The target is 3-deoxy-D-manno-octulosonate 8-phosphate phosphatase KdsC from Pseudodesulfovibrio.

Target sequence: MVDRALELAKNIKLIVLDVDGVLTDGGLYFGDDGLIMKRFNVQDGFGIKLAQSAGLHIGVITGLNQKPVERRVSELGITLYSPGHHHKVAPFLAMCESLGIQPEQAAFMGDDWIDLGVMSKAGLALSVPNGLPEVIEAADWVSARKGGEGAVREAIGFILEAQGLLEDAKKQWVE

Starting nanobody, numbered sequentially along the chain: DVQLQASGGGSVQAGGSLRLSCVASQNLADFVLMGWYRQVPGSQRERVALISDEKIIYAGSVEGRFTISRDNAKNSIYLQMNNLKPEDSAVYYCRAVKTNSYWGQGTQVTVSS

Computed backbone of the complex, before any changes:
Amino acid sequence: MVDRALELAKNIKLIVLDVDGVLTDGGLYFGDDGLIMKRFNVQDGFGIKLAQSAGLHIGVITGLNQKPVERRVSELGITLYSPGHHHKVAPFLAMCESLGIQPEQAAFMGDDWIDLGVMSKAGLALSVPNGLPEVIEAADWVSARKGGEGAVREAIGFILEAQGLLEDAKKQWVE
Amino acid sequence: DVQLQASGGGSVQAGGSLRLSCVASQNLADFVLMGWYRQVPGSQRERVALISDEKIIYAGSVEGRFTISRDNAKNSIYLQMNNLKPEDSAVYYCRAVKTNSYWGQGTQVTVSS
Repeated sequence: MVDRALELAKNIKLIVLDVDGVLTDGGLYFGDDGLIMKRFNVQDGFGIKLAQSAGLHIGVITGLNQKPVERRVSELGITLYSPGHHHKVAPFLAMCESLGIQPEQAAFMGDDWIDLGVMSKAGLALSVPNGLPEVIEAADWVSARKGGEGAVREAIGFILEAQGLLEDAKKQWVE
Repeated sequence: DVQLQASGGGSVQAGGSLRLSCVASQNLADFVLMGWYRQVPGSQRERVALISDEKIIYAGSVEGRFTISRDNAKNSIYLQMNNLKPEDSAVYYCRAVKTNSYWGQGTQVTVSS
């Protein structure tokens, strides 16, 4: 067995993402009058569109329920979106069921303790270098780039490459 | 390609001490997590100690007796094992995480009553 993460990535049909610390750097920006802002990475967004164009599904599960996330998810065409869940296993399994796939065919990318349960159910557990030690320990694969700095783009690239889909996906944009 | 070389195992009487070493083929700063695990035949590997830039975590069964440390200049991590017990007998493996996990070949620790 040469590379466990590479072998697991070949079976993935769904990539489920945490938001804070994964799609973002984990920063919370509060303003007066209830203003909440989030910073997302444009390369992650394009990576998500690449995965979708290659036939993969993208899901998002987050403990928070915030309008900037709802807007980002909507503009990226992500329909598998479960906000406000402190316990992520049930919504993760529901996403798999809705697609008719086994949990072993889904990846989860997390950074904190609340992600450990779902990471243990996923077929491919992904994390970020800014994740907690226990989460990195549990991961099959860890990005080189931090959350909010292209980590999700990197994970998608890894999965598409493992499936031999990356070159065809790139062709649609460079020709 | 990362290589890890574990050493320092041996036989010791209960109450004794051993120091395990693990030398990496590249700079330790490249890893986001390092640690020691142990395995008794027929069982799964279990965590003994983890070390990252900001945090050290020990298994409850070894806390207060074992100490993980690192020396970046020597590309090495260590496990100082004090007050050893027969139940600490196992093969000890070092681990380093970058994008993937890399494992050392293991070093045997045998603690006699």

Every structure and every effect on binding described here is predicted by computation, not measured.

## Step 1: positions 50, 55 and 100

The binder takes L50V and K55L in CDR2 and N100G in CDR3. L50 rests against the target's E137, K55 lies against its P133, and N100 hydrogen-bonds to its D3. The variant ranks far lower, with no reliable placement on the target. Shortening L50 and removing the side chain at 100 may each cost contact, but the swaps cannot be separated. The starting design remains the running best.

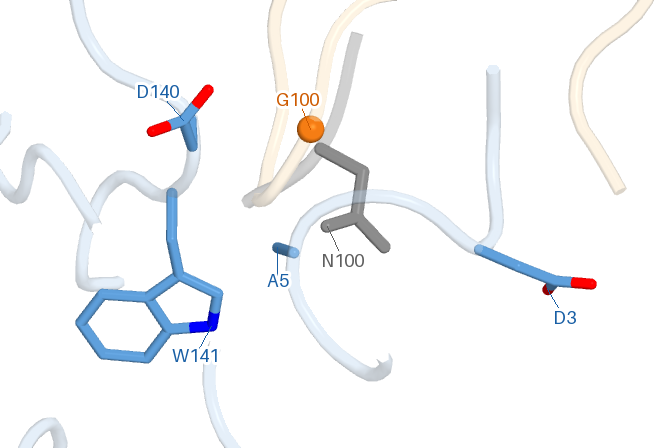
N100G near the target's D3, A5, D140 and W141, with the old side chain gray, the new one orange and target residues blue. The close-ups each come from a single predicted structure, whose polar contacts are dashed; some don't hold up in repeat predictions, and the text doesn't count them.

## Step 2: positions 32, 57 and 98

V32T changes a CDR1 residue that contacts the target's P129 and I136, I57T a CDR2 residue against its P133 and E134, and K98R a CDR3 residue that grazes its V142. This design is predicted to bind far worse and has no dependable docked structure. Both threonines bring hydroxyls to largely nonpolar contacts, a plausible cause.

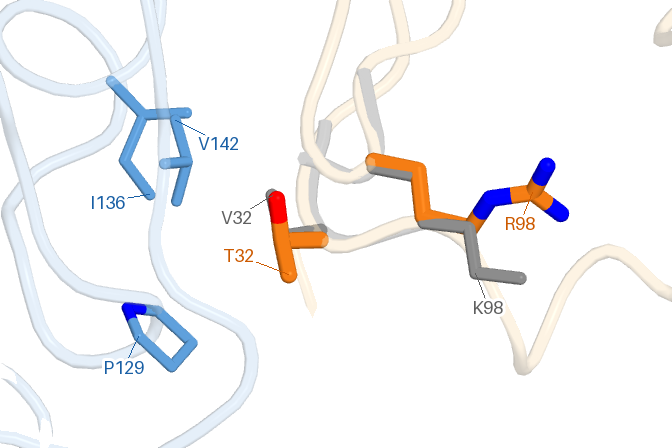
V32T and K98R with the target's P129, I136 and V142.

## Step 3: positions 57 and 99

I57V trims the side chain lying against the target's P133 and E134. T99Q changes a CDR3 residue whose backbone hydrogen-bonds to that of the target's V142. The pair ranks better and becomes the running best.

V57 and Q99 keep those contacts, and Q99 also lies against the target's W141 and hydrogen-bonds to its E154. The binder's L50 and S52 settle against P133, while its V97 eases away from the target's I136. Glutamine's longer reach may explain the gain, though neither swap is tested alone.

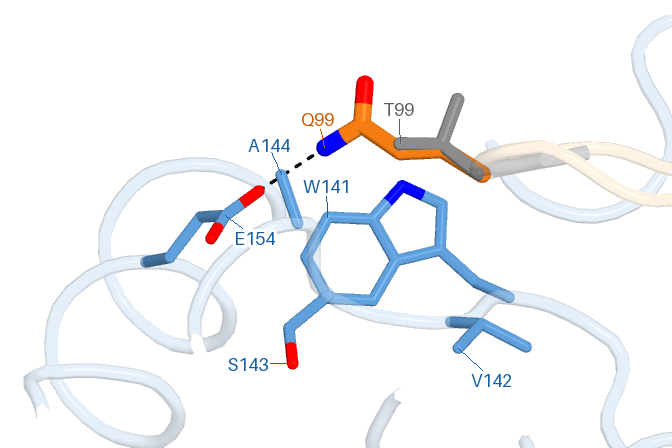
T99Q with the target's W141, V142, S143, A144 and E154.

## Step 4: positions 57 and 97

V57K puts a charge on the residue touching the target's P133 and E134, and V97L enlarges a CDR3 residue that brushes its I136 and V142. The result is far inferior by the score.

K57 forms a salt bridge with E134 but leaves P133, and L97 only skims I136. The binder's K55 gains a hydrogen bond to the backbone of the target's N130. However, the binder's R95 loses its bond to the target's E137 backbone, and Q99 loses both W141 and the backbone bond to V142. The new polar contacts apparently do not make up for a loosened CDR3.

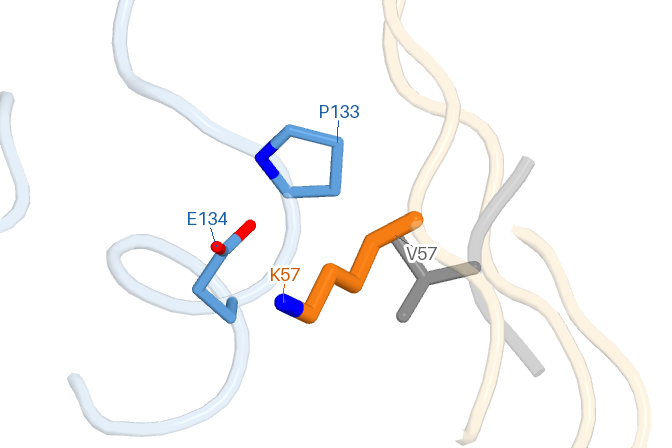
V57K with the target's P133 and E134.

## Step 5: positions 50 and 52

L50K and S52R add positive charge to CDR2, where L50 touches the target's P133 and E137, and S52 touches P133. Together they are predicted to be very harmful, leaving no credible arrangement of the complex. Although target glutamates lie nearby, two long, charged side chains may be hard to accommodate against a proline.

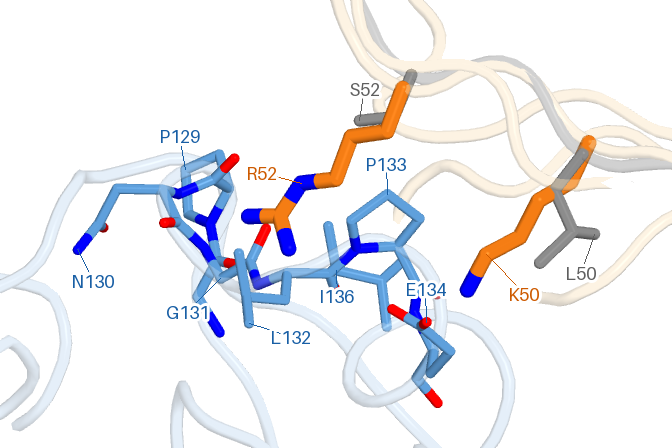
S52R and L50K, laid onto the earlier design's pose, with target residues including P129, P133, E134 and I136.

## Step 6: positions 99, 101 and 102

Q99E changes the residue contacting the target's W141, V142 and E154. It comes with S101T and Y102R, at CDR3 positions with no lasting contact. The design ranks worse.

E99 keeps W141 and the backbone bond to V142 but loses the hydrogen bond to E154, and the other new residues stay clear of the target. Repulsion between the two glutamates is a likely, though not isolated, cause.

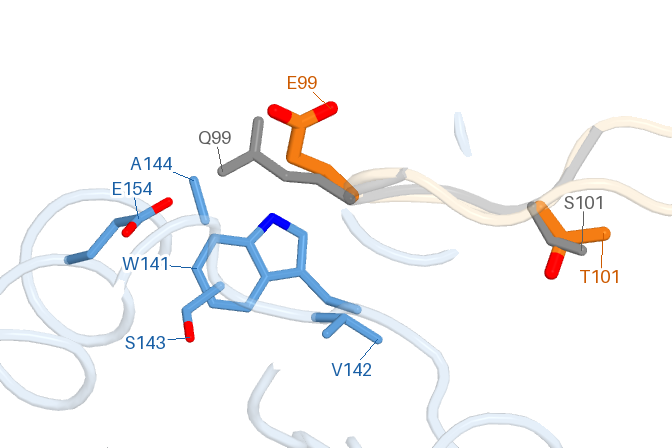
Q99E and S101T with the target's W141, V142, S143, A144 and E154.

## Step 7: position 52

S52F replaces the small serine beside the target's P133 with an aromatic ring. Alone, it ranks far lower, and the binder's placement becomes uncertain. A broad, rigid ring probably does not fit this space.

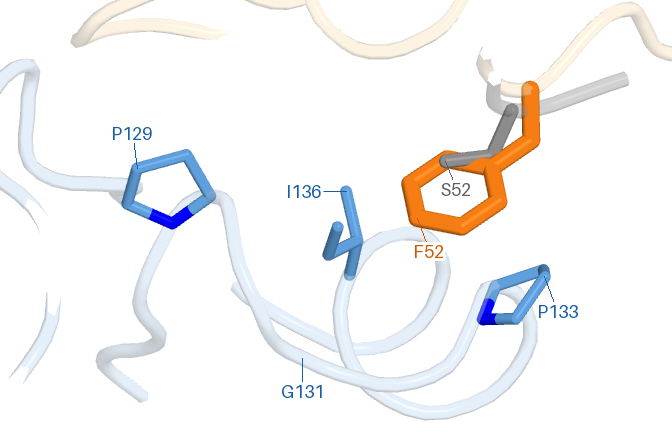
S52F with the target's P129, G131, P133 and I136.

## Step 8: positions 33, 97 and 102

L33V shortens a CDR1 residue that touches the target's P133, I136 and E137. V97P changes a residue in light contact with its I136 and V142, and Y102L one with no stable contact. Predicted binding is much worse, and no trustworthy complex emerges. Valine may fall short of leucine's central contacts, or proline may distort CDR3.

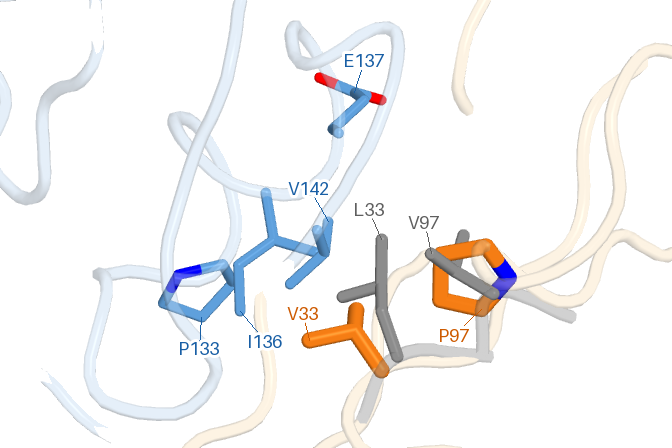
L33V and V97P, laid onto the earlier design's pose, with the target's P133, I136, E137 and V142.

## Step 9: position 101

S101V puts a branched, nonpolar side chain where serine has no consistent contact with the target. The swap is predicted to be harmful.

V101 just reaches the target's A139 and D140. The binder's V97 regains the target's I136, while its S52 loses P133. These small shifts do not clearly explain the drop.

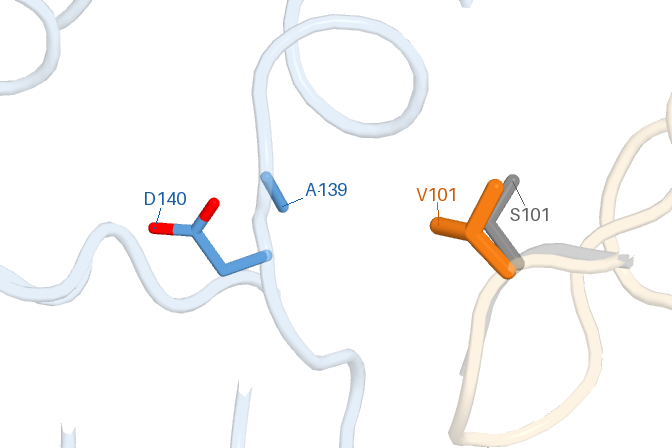
S101V with the target's A139 and D140.

## Step 10: position 50

L50Q makes the side chain against the target's P133 and E137 polar, with little change in size. It ranks far worse, and the complex cannot be modelled reliably. With valine and lysine also appearing in much lower-ranked designs, this position seems to need leucine's nonpolar surface and reach.

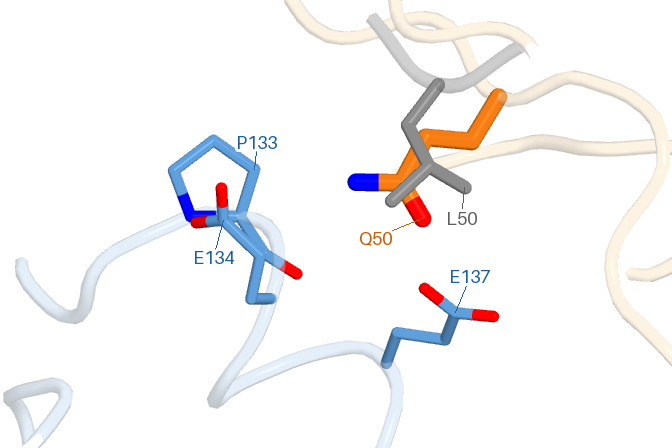
L50Q with the target's P133, E134 and E137.

## Step 11: position 52

S52K lengthens the residue next to the target's P133 and gives it a positive charge. This variant is predicted to bind better and is carried forward as the running best.

K52 lies along the target's P133 and I136 and hydrogen-bonds to the backbone of its P129, and the binder's V97 closes against I136. A slender, flexible chain can probably thread where phenylalanine cannot, covering nonpolar surface while its amine reaches a carbonyl. Arginine's bulkier tip may suit less well, but step 5 also changed L50.

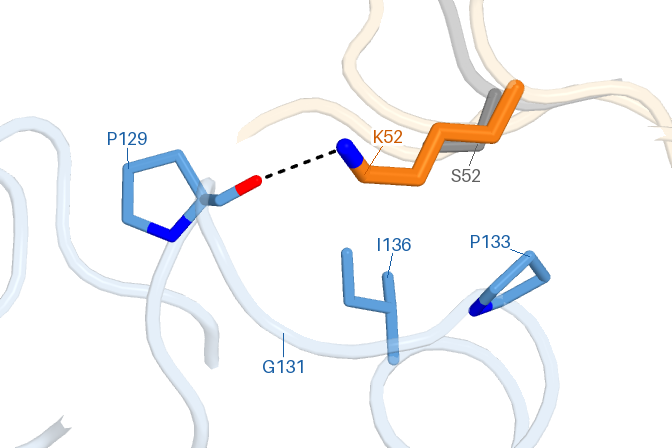
S52K with the target's P129, G131, P133 and I136.

## Step 12: position 55

K55E reverses the charge of a residue resting on the target's P133. The design ranks about the same and is not kept. E55 still touches P133, suggesting that this contact depends on the side chain's carbon stem more than on its charge.

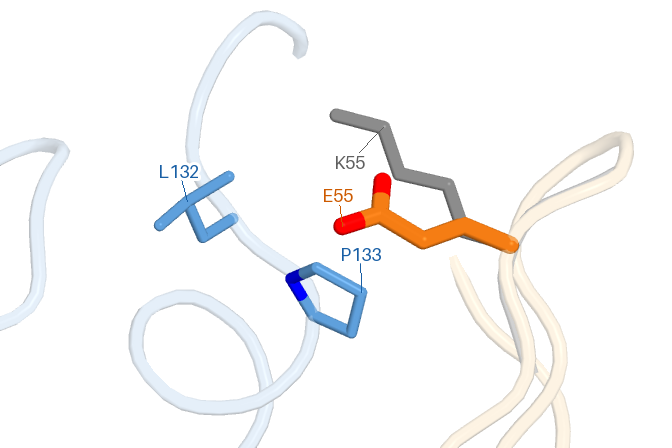
K55E with the target's L132 and P133.

## Step 13: position 98

K98R, now alone, changes a residue that only brushes the target's V142. It is predicted to be harmless but no help, so lysine stays. R98 makes no persistent contact. Its neutrality here points to V32T or I57T as the likelier trouble in step 2.

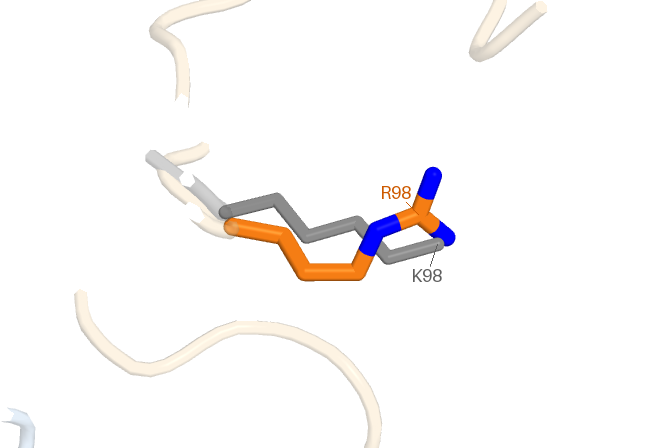
K98R, with no target residue close enough to be drawn.

## Step 14: positions 32 and 98

V32F enlarges the residue against the target's P129 and I136, and K98D reverses the charge that grazes its V142. The pair is inferior by the score.

F32 keeps P129 but trades I136 for V142, while D98 remains marginal. The binder's Q99 shifts from the target's W141 to A144. The ring may fit less snugly than valine, though the added acid could also be unwelcome on this glutamate-rich face.

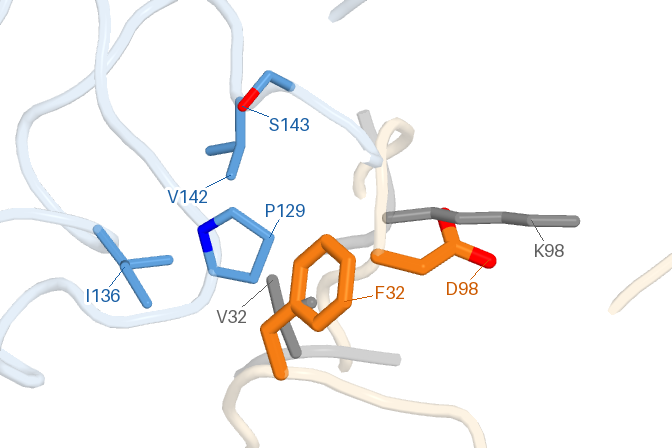
V32F and K98D with the target's P129, I136, V142 and S143.

## Step 15: positions 54, 100 and 101

E54D shortens a CDR2 residue with no regular contact. N100I changes one that now only skims the target's D3, A5, D140 and W141, and S101A one that grazes its M1. The combination ranks higher and becomes the running best.

I100 sits against D3, while D54 and A101 have no lasting contact. Firmer packing near the target's N-terminus may help, but no swap can be credited individually.

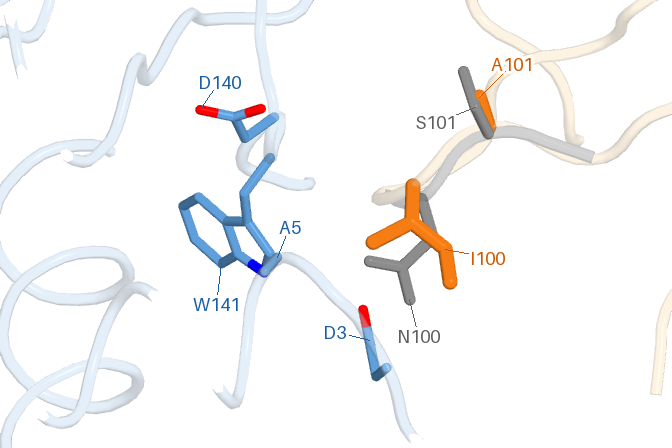
N100I and S101A with the target's D3, A5, D140 and W141.

## Step 16: positions 99 and 100

Q99R changes the residue hydrogen-bonded to the target's V142 backbone and E154, and I100V trims the one against its D3. The ranking is essentially unchanged, and neither swap is kept.

R99 retains the backbone bond, forms a salt bridge with E154 and touches the target's A144. V100 moves to its M1 and V2. The new contacts may be worth about as much as the old, or the swaps may offset each other.

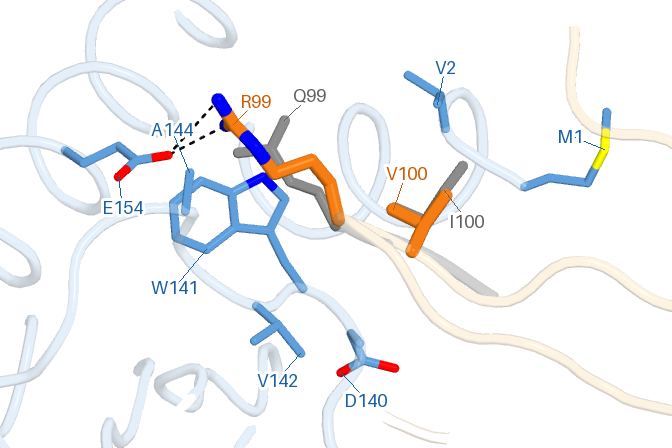
Q99R and I100V with target residues including M1, V2, V142, A144 and E154.

## The resulting design

The best design overall comes from step 15 and carries S52K, E54D, I57V, T99Q, N100I and S101A. It ranks far higher than the start, and its interface is predicted with confidence.

Final sequence: DVQLQASGGGSVQAGGSLRLSCVASQNLADFVLMGWYRQVPGSQRERVALIKDDKIVYAGSVEGRFTISRDNAKNSIYLQMNNLKPEDSAVYYCRAVKQIAYWGQGTQVTVSS

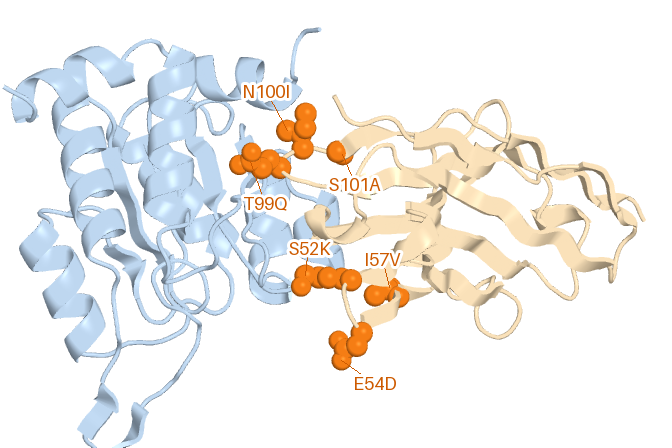
The final complex, with the target pale blue, the binder pale orange and side chains that differ from the start as orange spheres.

## What this target wants

The predictions favor close nonpolar contact with the target's P129, P133 and I136, supplied by the binder's V32, L33, L50, V57 and V97. Leucine at 50 has the most direct support, since the others were changed only in combination. Position 52 favors a slender lysine that covers P133 and I136 and reaches the P129 backbone.

The target's E137 is held by a hydrogen bond from the binder's Y37, a salt bridge from R47 and a backbone bond from R95, though none of these was varied. Binder position 99 should keep its backbone bond to the target's V142 and offer a long hydrogen-bond donor to E154, either glutamine or possibly arginine. At the edge, isoleucine or valine appears acceptable at 100, as do either charge at 55 and lysine or arginine at 98.

The predictions disfavor a polar residue at 50, an aromatic ring at 52 and valine at 101. Less certainly, they argue against an acid at 99, a ring at 32, and a salt bridge at 57 gained at the expense of contact with the target's P133.